Researcher: The target is a glutathione synthetase sequence from Enterobacterales: MIKLGIVMDPIATINIKKDTSFAMLLEAQRRGYELHYMEMNDLYLINGEARARTRTLSVEQNYDKWYDFTGEQDLPLADLDVILMRKDPPFDTEFIYATYILERAGRERHAYRQQAAESARL

The starting antibody Fv, with each chain numbered sequentially, is: VH: QVQLVESGPEMRKPGESLKISCKTSGYSSTFNYVAWVRQLPGKGLQWMGIINLYDSYTRYHPSVQGHVTMSTDSSLTTAYLQWSSLKASDTGIYYCARPLSDYPLDGALDSWGQGTLVTVSS VL: DIQLTQSPDSLAVSLGERATINCKSSQSLYDIILDKNLLAWYQHKSGQPPKLLFFWASKRASGVSDRFSGSGSGTDFTLTIDNLQAEDVALYYCQHSPILSSNFGQGTKLEIK

A model of the two together, with the target as the first chain:
């Protein structure tokens, strides 16, 4: 199973017509990837290991209900095959800390480091 | 340095079984994907499928689904390709290969075994 | 189901000249998750395993000569070999390269004229 993590602003608040992160989630789900949803405060370090509380996610092109959480777990970020950083501005101190945590996960797994610059430049 | 060493040439009759191997070495990652690619006589390269040696997660090209089985060993370092019943049309060269380790969602193949010749004839 | 068609099937080019090989896909190869075109190129010489030349359409693989270049996006891709050398005689393949599902083009045979 390919496990795709995403760190984003609260999914309840997005405009699914215009949100490229949502388009990425729909496509990842269509491919059969297991989606692991995170917000900034779900990331942490413990004994040098990068970890997160993730919620498994299902998504649907439906303006009334576009997401559902199907499970919840705490896991090493190294268990995720790819992690997308899709937080919108502003980029505060919490954002800097989260990128530090994500970089540690990348060093362990050579994780794909896709930047979220396009979504941040609206 | 990543190395893939395949088992030696095989000769079989139609209807016989066969299991060929691909030993991987020279890496530091805990997740390893191995793809199988074949070249039949007078044909180009054909992607057959991929297996993650760590968790045995497997995908087959539709053209070989149900005809071959991909597996690994208890050490999680050897990929196997096997047929329960060979056909003469299975005659060809079988390569194992690994995708780029730094880009886990891209299946471009940067490390290749030397190829295993499989000959199936009466 | 994505089909890749290479052109030409066979190509003869004089030493020192430029060889151009095209790959066309039935659908866009742009991957919204990776923000890349998932198109790879390979060189396959007789008696050797294939060698990766490019991935993401234009990203050079390690150890590949500057005489080679990859370009294109969407559905149209090109491999170019400048200053053709005798050692470049091979079969060349494009590949649509998502990790869990892949197809190769039919191949292009490159020869010295």
């Amino acid at each position: 199973m390919i496990k795709l993590g995403i760190v984003m602003d609260p999914i309840a608040t997005i405009n699914i017509k215009k949100d490229t992160s949502f388009a990425m989630l729909l496509e990842a789900q269509r491919r059969g990837y297991e989606l692991h949803y995170m917000e900034m405060n779900d990331l942490y370090l413990i004994n040098g290991e990068a970890r997160a509380r993730t919620r498994t996610l299902s998504v649907e092109q439906n303006y009334d209900k576009w997401y559902d959480f199907t499970g919840e777990q705490d896991l090493p970020l190294a268990d995720l095959d790819v992690i997308l950083m899709r937080k919108d501005p502003p980029f505060d101190t919490e954002f800097i800390y989260a990128t530090y945590i994500l970089e540690r996960a990348g060093r362990e797994r050579h994780a794909y480091r896709q930047q979220a610059a396009e979504s941040a430049r609206l | 340095q990543v190395q893939l060493v395949e088992s030696g040439p095989e000769m079989r009759k139609p209807g016989e079984s066969l299991k060929i191997s691909c030993k991987t070495s020279g890496y530091s990652s805990t997740f390893n994907y191995v793809a199988w690619v074949r070249q039949l006589p007078g044909k180009g390269l054909q992607w057959m499928g991929i297996i993650n040696l760590y968790d045995s997660y497997t995908r087959y090209h539709p053209s070989v689904q149900g005809h071959v089985t991909m597996s690994t060993d208890s050490s999680l370092t050897t990929a196997y390709l096997q047929w329960s019943s060979l056909k003469a049309s299975d005659t060809g060269i079988y390569y194992c290969a690994r995708p780029l380790s730094d880009y886990p969602l891209d299946g471009a193949l940067d490390s290749w075994g030397q190829g295993t010749l499989v000959t199936v004839s009466s | 189901d994505i089909q890749l068609t290479q052109s030409p099937d066979s190509l003869a080019v004089s030493l020192g000249e430029r060889a151009t090989i095209n790959c066309k896909s039935s659908q866009s190869l742009y991957d919204i998750i990776l923000d890349k075109n998932l198109l790879a190129w390979y060189q396959h010489k007789s008696g050797q395993p294939p060698k990766l030349l490019f991935f993401w359409a234009s990203k050079r693989a390690s150890g590949v000569s500057d005489r080679f270049s990859g370009s294109g996006s969407g559905t149209d891709f090109t491999l170019t070999i400048d200053n053709l050398q005798a050692e470049d005689v091979a079969l060349y393949y494009c590949q649509h390269s998502p990790i869990l599902s892949s197809n190769f083009g039919q191949g292009t045979k490159l020869e010295i004229k």

How does it sit?

Modeller: Every structure and binding effect here is a computed prediction, not a bench measurement. Heavy Leu105 in CDR-H3 rests against target Ile2, Tyr33 and Val82. In CDR-L1, light Ile33 nestles among target Leu4, Met24, Glu27, Ala28, Arg31 and Leu84, while light Asp31 forms a salt bridge with target Arg31.

Researcher: Heavy Tyr103 and Pro104 lie against target Tyr112. What about heavy Tyr103Asp and Pro104Leu, together with Leu105Asp at that Ile2 patch?

Modeller: The design ranks lower and has no reliable pose. Putting a charge against hydrophobic side chains is probably costly, though the mutations can't be separated.

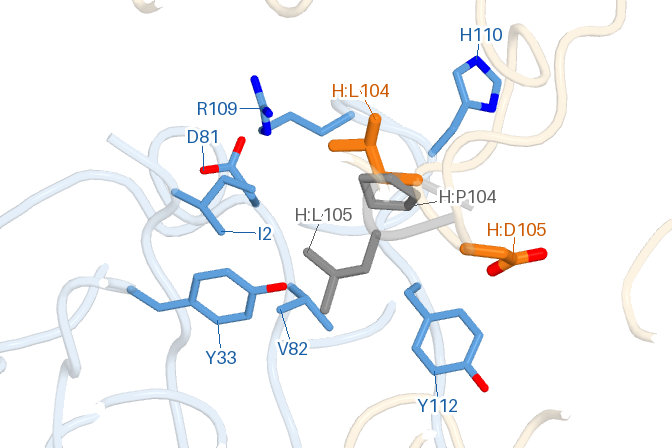
Heavy Leu105Asp and Pro104Leu overlaid on the parent pose near target Ile2, Val82 and Tyr112, with old side chains gray, new ones orange and target residues blue. Here and below, any dashes link polar atoms that lie close in one sampled model; a bond that most other predictions lack is treated as absent in the text.

Researcher: Heavy Ser101 grazes target Arg109 and His110. Suppose we combine heavy Ser101Asn and Pro104Gly with light Asp31Glu at the salt bridge?

Modeller: Computed binding goes down, and the placement is uncertain. Glycine may loosen the loop, and glutamate keeps the charge but changes its reach.

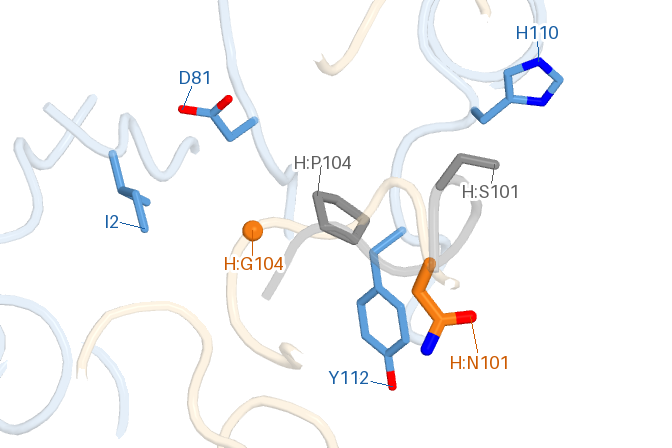
Heavy Pro104Gly and Ser101Asn on the parent pose, near target His110 and Tyr112.

Researcher: Heavy Tyr33 brushes target Ile2 and Asp81, and light Asp35 sits near the like-charged target Glu118. How do heavy Tyr33Trp, heavy Leu105Tyr and light Asp35Tyr fare?

Modeller: They underperform in silico, without a dependable pose. Any relief from charge repulsion may be outweighed by the bulkier rings.

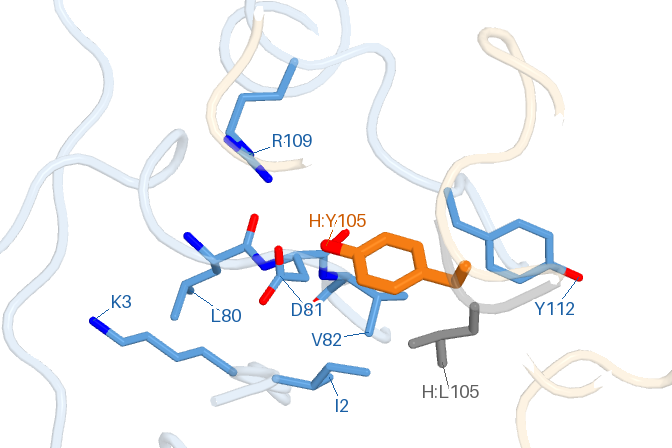
Heavy Leu105Tyr on the parent pose, near target Ile2 and Val82.

Researcher: Heavy Asp102 skims target His110, Ala111 and Tyr112, and light Ile99 skims target Ile2 and Tyr33. What of heavy Asp102Arg, heavy Tyr103Arg and light Ile99Lys?

Modeller: That set is predicted to impair binding. No clear pose emerges, but added positive charge near target Arg109 and Arg113 could be unwelcome.

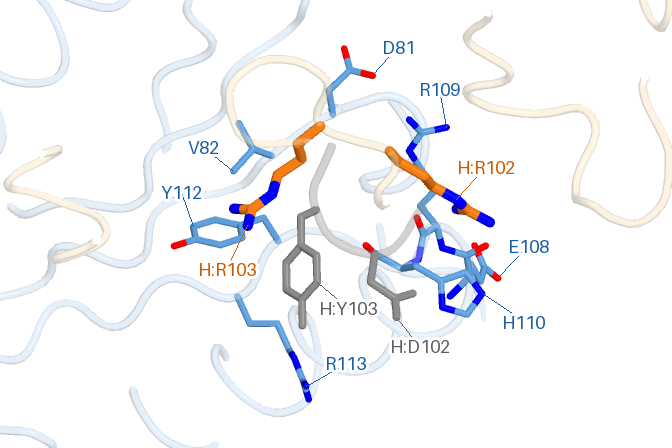
Heavy Asp102Arg and Tyr103Arg on the parent pose, near target Arg109, Tyr112 and Arg113.

Researcher: Neither heavy Asn32 nor light Ser101 has a steady target contact. What happens with heavy Asn32Asp, heavy Ser101Pro and light Ser101Pro?

Modeller: The design ranks lower, with its pose unresolved. The old contacts explain little; the prolines might distort both CDR3 loops.

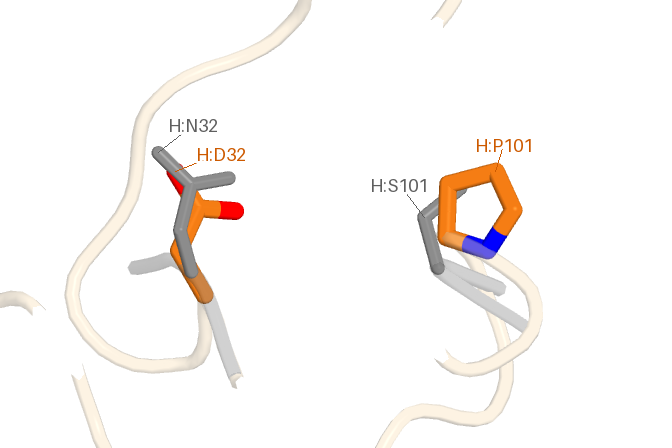
Heavy Ser101Pro and Asn32Asp on the parent pose, with no target residue close enough to draw.

Researcher: And heavy Leu105Tyr alone, where leucine meets target Ile2, Tyr33 and Val82?

Modeller: Computed binding falls, and the pose is unreliable. This isolates the mutation, suggesting that the patch suits a compact aliphatic side chain better than a large ring with a hydroxyl.

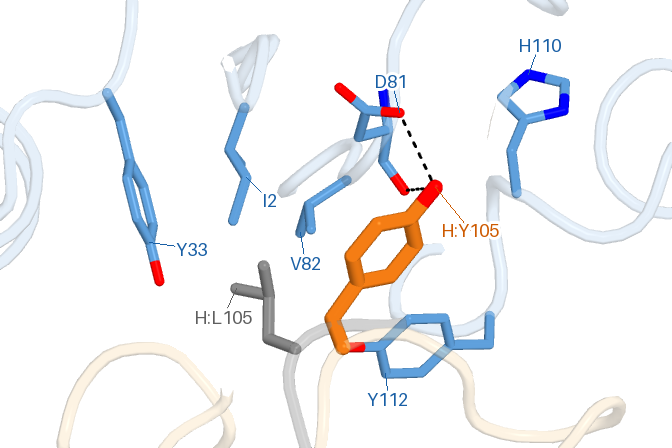
Heavy Leu105Tyr near target Ile2, Tyr33 and Val82.

Researcher: What if heavy Leu105Tyr comes with heavy Tyr33Trp and Pro104Asn, the latter replacing the proline against target Tyr112?

Modeller: It underperforms in silico, again with no trustworthy pose. The companions don't rescue the tyrosine, and their own effects remain unknown.

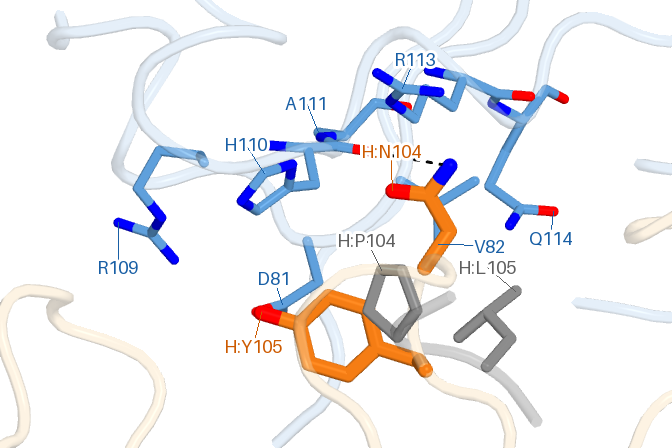
Heavy Leu105Tyr and Pro104Asn near target Val82, His110 and Ala111.

Researcher: Heavy Tyr57 in CDR-H2 leans on target Met1. What does heavy Tyr57Lys do?

Modeller: It is predicted to improve binding and becomes the parent. Lysine only grazes target Met1, so the contacts don't explain the gain.

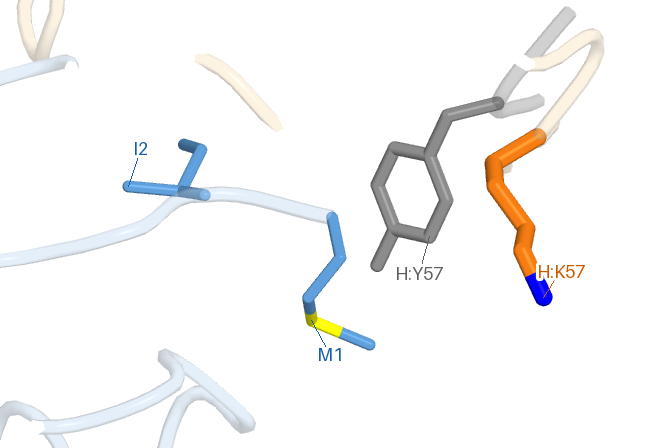
Heavy Tyr57Lys beside target Met1 and Ile2.

Researcher: Light Leu34 brushes target Arg113, and light Leu100 touches target Ile2. How about light Leu34Phe and Leu100Ile, plus Ile33Val in the pocket around target Leu4?

Modeller: Computed binding drops sharply, leaving no credible pose. All stay hydrophobic, so shape probably matters; valine may underfill the pocket.

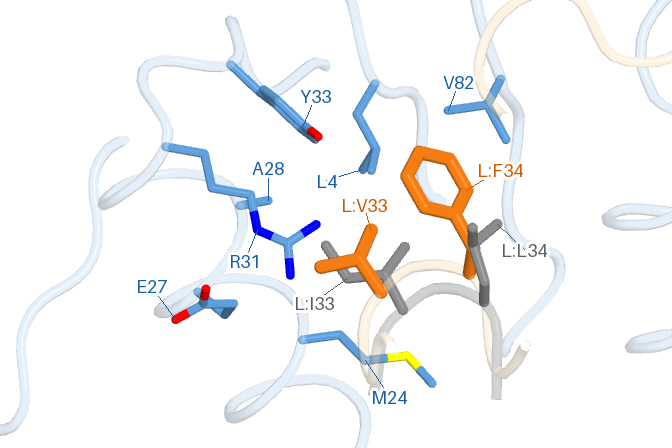
Light Ile33Val and Leu34Phe near target Leu4, Met24 and Ala28.

Researcher: Heavy Thr30 in CDR-H1 just reaches target Ala78. What about heavy Thr30Arg, with heavy Lys57Tyr beside target Met1 and light Ser101Glu at a position lacking steady contact?

Modeller: This outperforms the parent in silico, and all three carry forward. Heavy Arg30 lies against target Asp79 and hydrogen-bonds to its backbone, despite the like-charged target Lys3 nearby. Heavy Tyr57 regains its packing on target Met1, and light Glu101 grazes target Arg30. Since tyrosine earlier ranked below lysine, the new charged residues plausibly supply the gain.

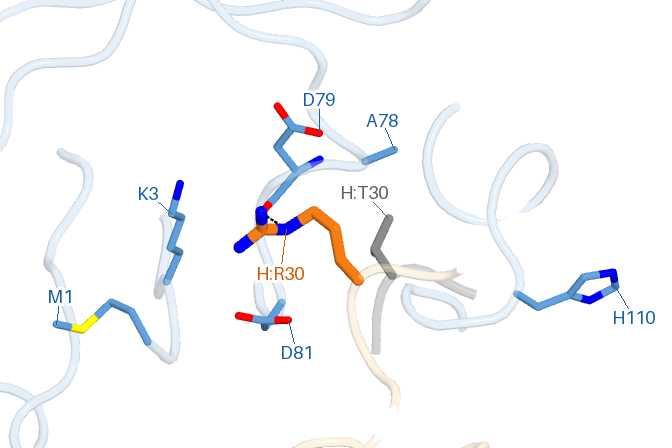
Heavy Thr30Arg near target Lys3, Ala78 and Asp79.

Researcher: Heavy Tyr33 now brushes target Met1 and Ile2, heavy Asp102 brushes target Arg113, and light Ile33 still occupies its pocket. What of heavy Tyr33Leu, heavy Asp102Tyr and light Ile33Leu?

Modeller: The design ranks far lower and finds no settled pose. Leucine's different branching may fit the pocket poorly, though the heavy mutations could also be responsible.

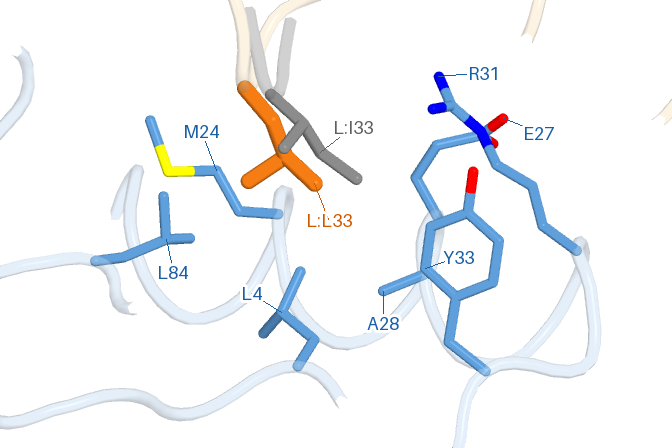
Light Ile33Leu on the parent pose, near target Leu4, Met24 and Leu84.

Researcher: Heavy Asn32, Leu53 and Leu100 make no lasting target contact. What do heavy Asn32Asp, Leu53Pro and Leu100Asn give?

Modeller: Computed binding goes up, making this the parent. The new residues make no steady contact either, but the pose shifts. Heavy Phe31 gains packing against target Asp81, while light Ile33 gains a backbone hydrogen bond to target Arg113 and loses touch with target Met24. The effect is presumably indirect, through loop shape, and no single mutation can claim it.

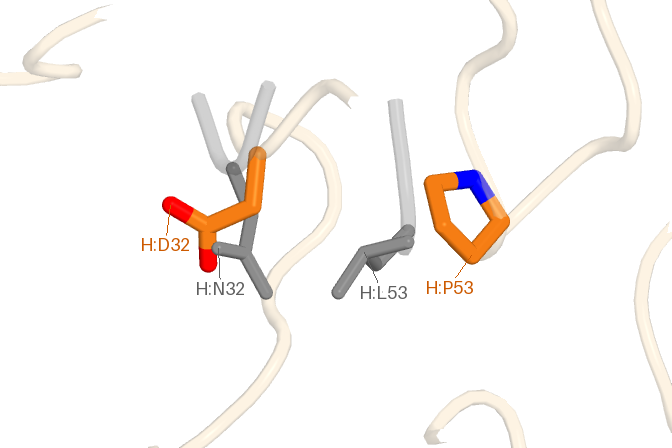
Heavy Asn32Asp and Leu53Pro, with no target residue near enough to draw.

Researcher: Heavy Pro104 now rests on target Ala111. How does heavy Pro104Asp compare?

Modeller: It ranks lower. Aspartate keeps that contact, and light Ile33 picks up target Arg31, but heavy Tyr33 loses its packing on target Ile2. Proline's rigidity may help hold the neighbouring contacts in place.

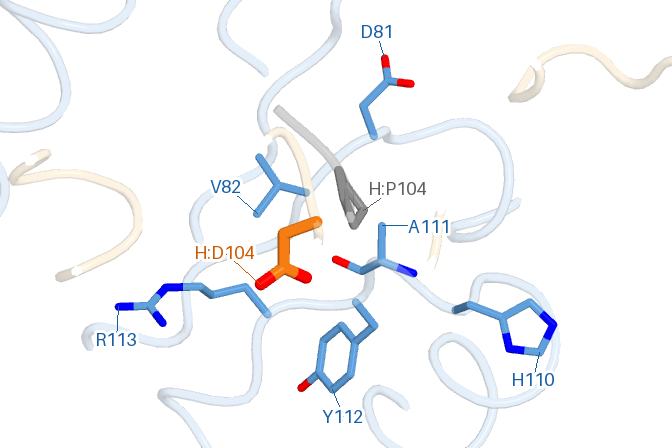
Heavy Pro104Asp near target His110, Ala111 and Tyr112.

Researcher: Light Ile33 sits against target Leu4, Glu27 and Ala28, and light Asp35 skims target Arg113. Suppose we take light Ile33Thr and Asp35Tyr with heavy Pro104Ile?

Modeller: They are predicted to impair binding severely, and the pose is uncertain. One possible cause is threonine, which is branched like isoleucine but smaller and polar.

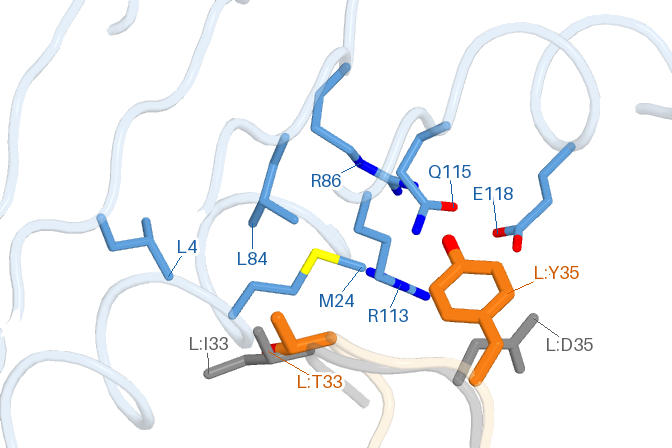
Light Ile33Thr and Asp35Tyr on the parent pose, near target Leu4, Arg113 and Glu118.

Researcher: Heavy Phe31 contacts target Asp81 and His110, light Asp31 pairs with target Arg31, and light Ile32 lies on target Met24 and Glu27. What about heavy Phe31Asn with light Asp31Ile and Ile32Met?

Modeller: The design underperforms badly in silico, with no reliable placement. It gives up an aromatic ring and the salt bridge's acid together, and either loss could matter.

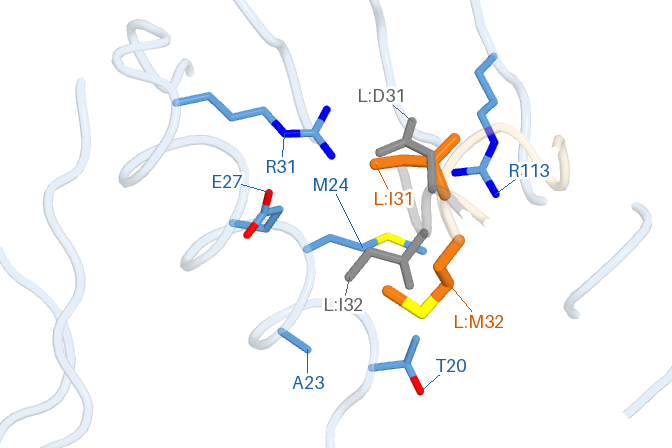
Light Ile32Met and Asp31Ile on the parent pose, near target Met24, Glu27 and Arg31.

Researcher: Heavy Ser29 has no steady contact, while light Leu100 meets target Ile2 and Tyr33. How do heavy Ser29Tyr, light Leu100Asn and, in the pocket, light Ile33Ser fare?

Modeller: Computed binding goes down steeply, without a convincing pose. Making both light residues polar probably leaves hydrophobic target surface poorly covered.

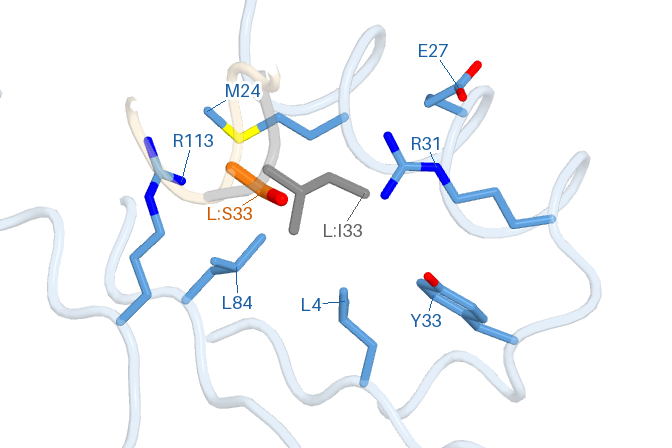
Light Ile33Ser on the parent pose, near target Leu4, Met24 and Glu27.

Researcher: Heavy Asp55 hydrogen-bonds to the backbone of target Met1. What of heavy Asp55Ser, with heavy Ser29Asp and, at the same pocket, light Ile33Glu?

Modeller: That ranks far lower, and no pose is dependable. Glutamate would bring charge into a largely hydrophobic pocket near target Glu27, and serine may not preserve the hydrogen bond.

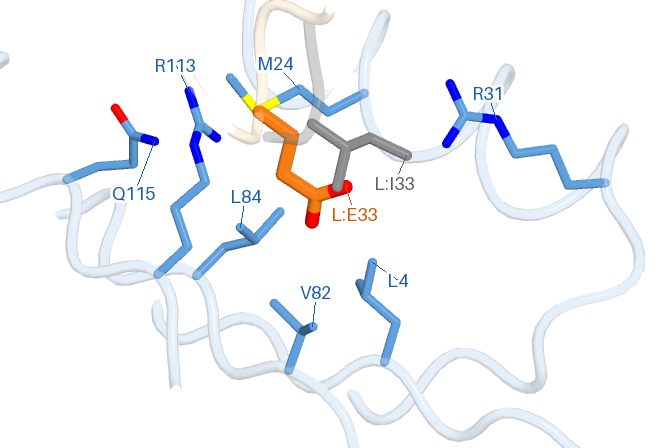
Light Ile33Glu on the parent pose, near target Leu4, Met24 and Leu84.

Researcher: Which design is best overall?

Modeller: The one carrying heavy Thr30Arg, Asn32Asp, Leu53Pro and Leu100Asn with light Ser101Glu, and heavy Tyr57 as at the start. It ranks far higher than the starting design, with moderate confidence in its predicted interface: VH: QVQLVESGPEMRKPGESLKISCKTSGYSSRFDYVAWVRQLPGKGLQWMGIINPYDSYTRYHPSVQGHVTMSTDSSLTTAYLQWSSLKASDTGIYYCARPNSDYPLDGALDSWGQGTLVTVSS VL: DIQLTQSPDSLAVSLGERATINCKSSQSLYDIILDKNLLAWYQHKSGQPPKLLFFWASKRASGVSDRFSGSGSGTDFTLTIDNLQAEDVALYYCQHSPILESNFGQGTKLEIK

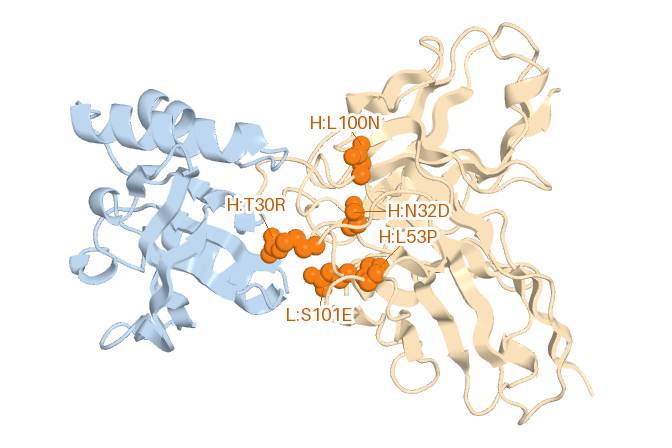
The final complex, with the target pale blue, the binder pale orange and side chains that differ from the start as orange spheres.

Researcher: So what does this target want from a binder?

Modeller: The predictions favor aliphatic side chains on its hydrophobic surface: heavy Leu105 and light Ile99 and Leu100 around target Ile2, and light Ile32 and Ile33 along the helix bearing target Glu27. Every design replacing light Ile33 ranks far lower, though always with other mutations present.

Around that core, they favor light Asp31 and Glu101 in salt bridges with target Arg31 and Arg30 respectively, heavy Arg30 at target Asp79, and the heavy Phe31 ring against target Asp81 and His110. The light CDR-L1 backbone hydrogen-bonds to target Arg113, and heavy Asp55 and Arg59 bond to the target's backbone. Residues without contacts may help position these loops.

The clearest things to avoid are tyrosine at heavy 105 and aspartate in place of heavy Pro104. Combined mutations also argue, less directly, against polar or charged side chains in the hydrophobic core and added positive charge in CDR-H3.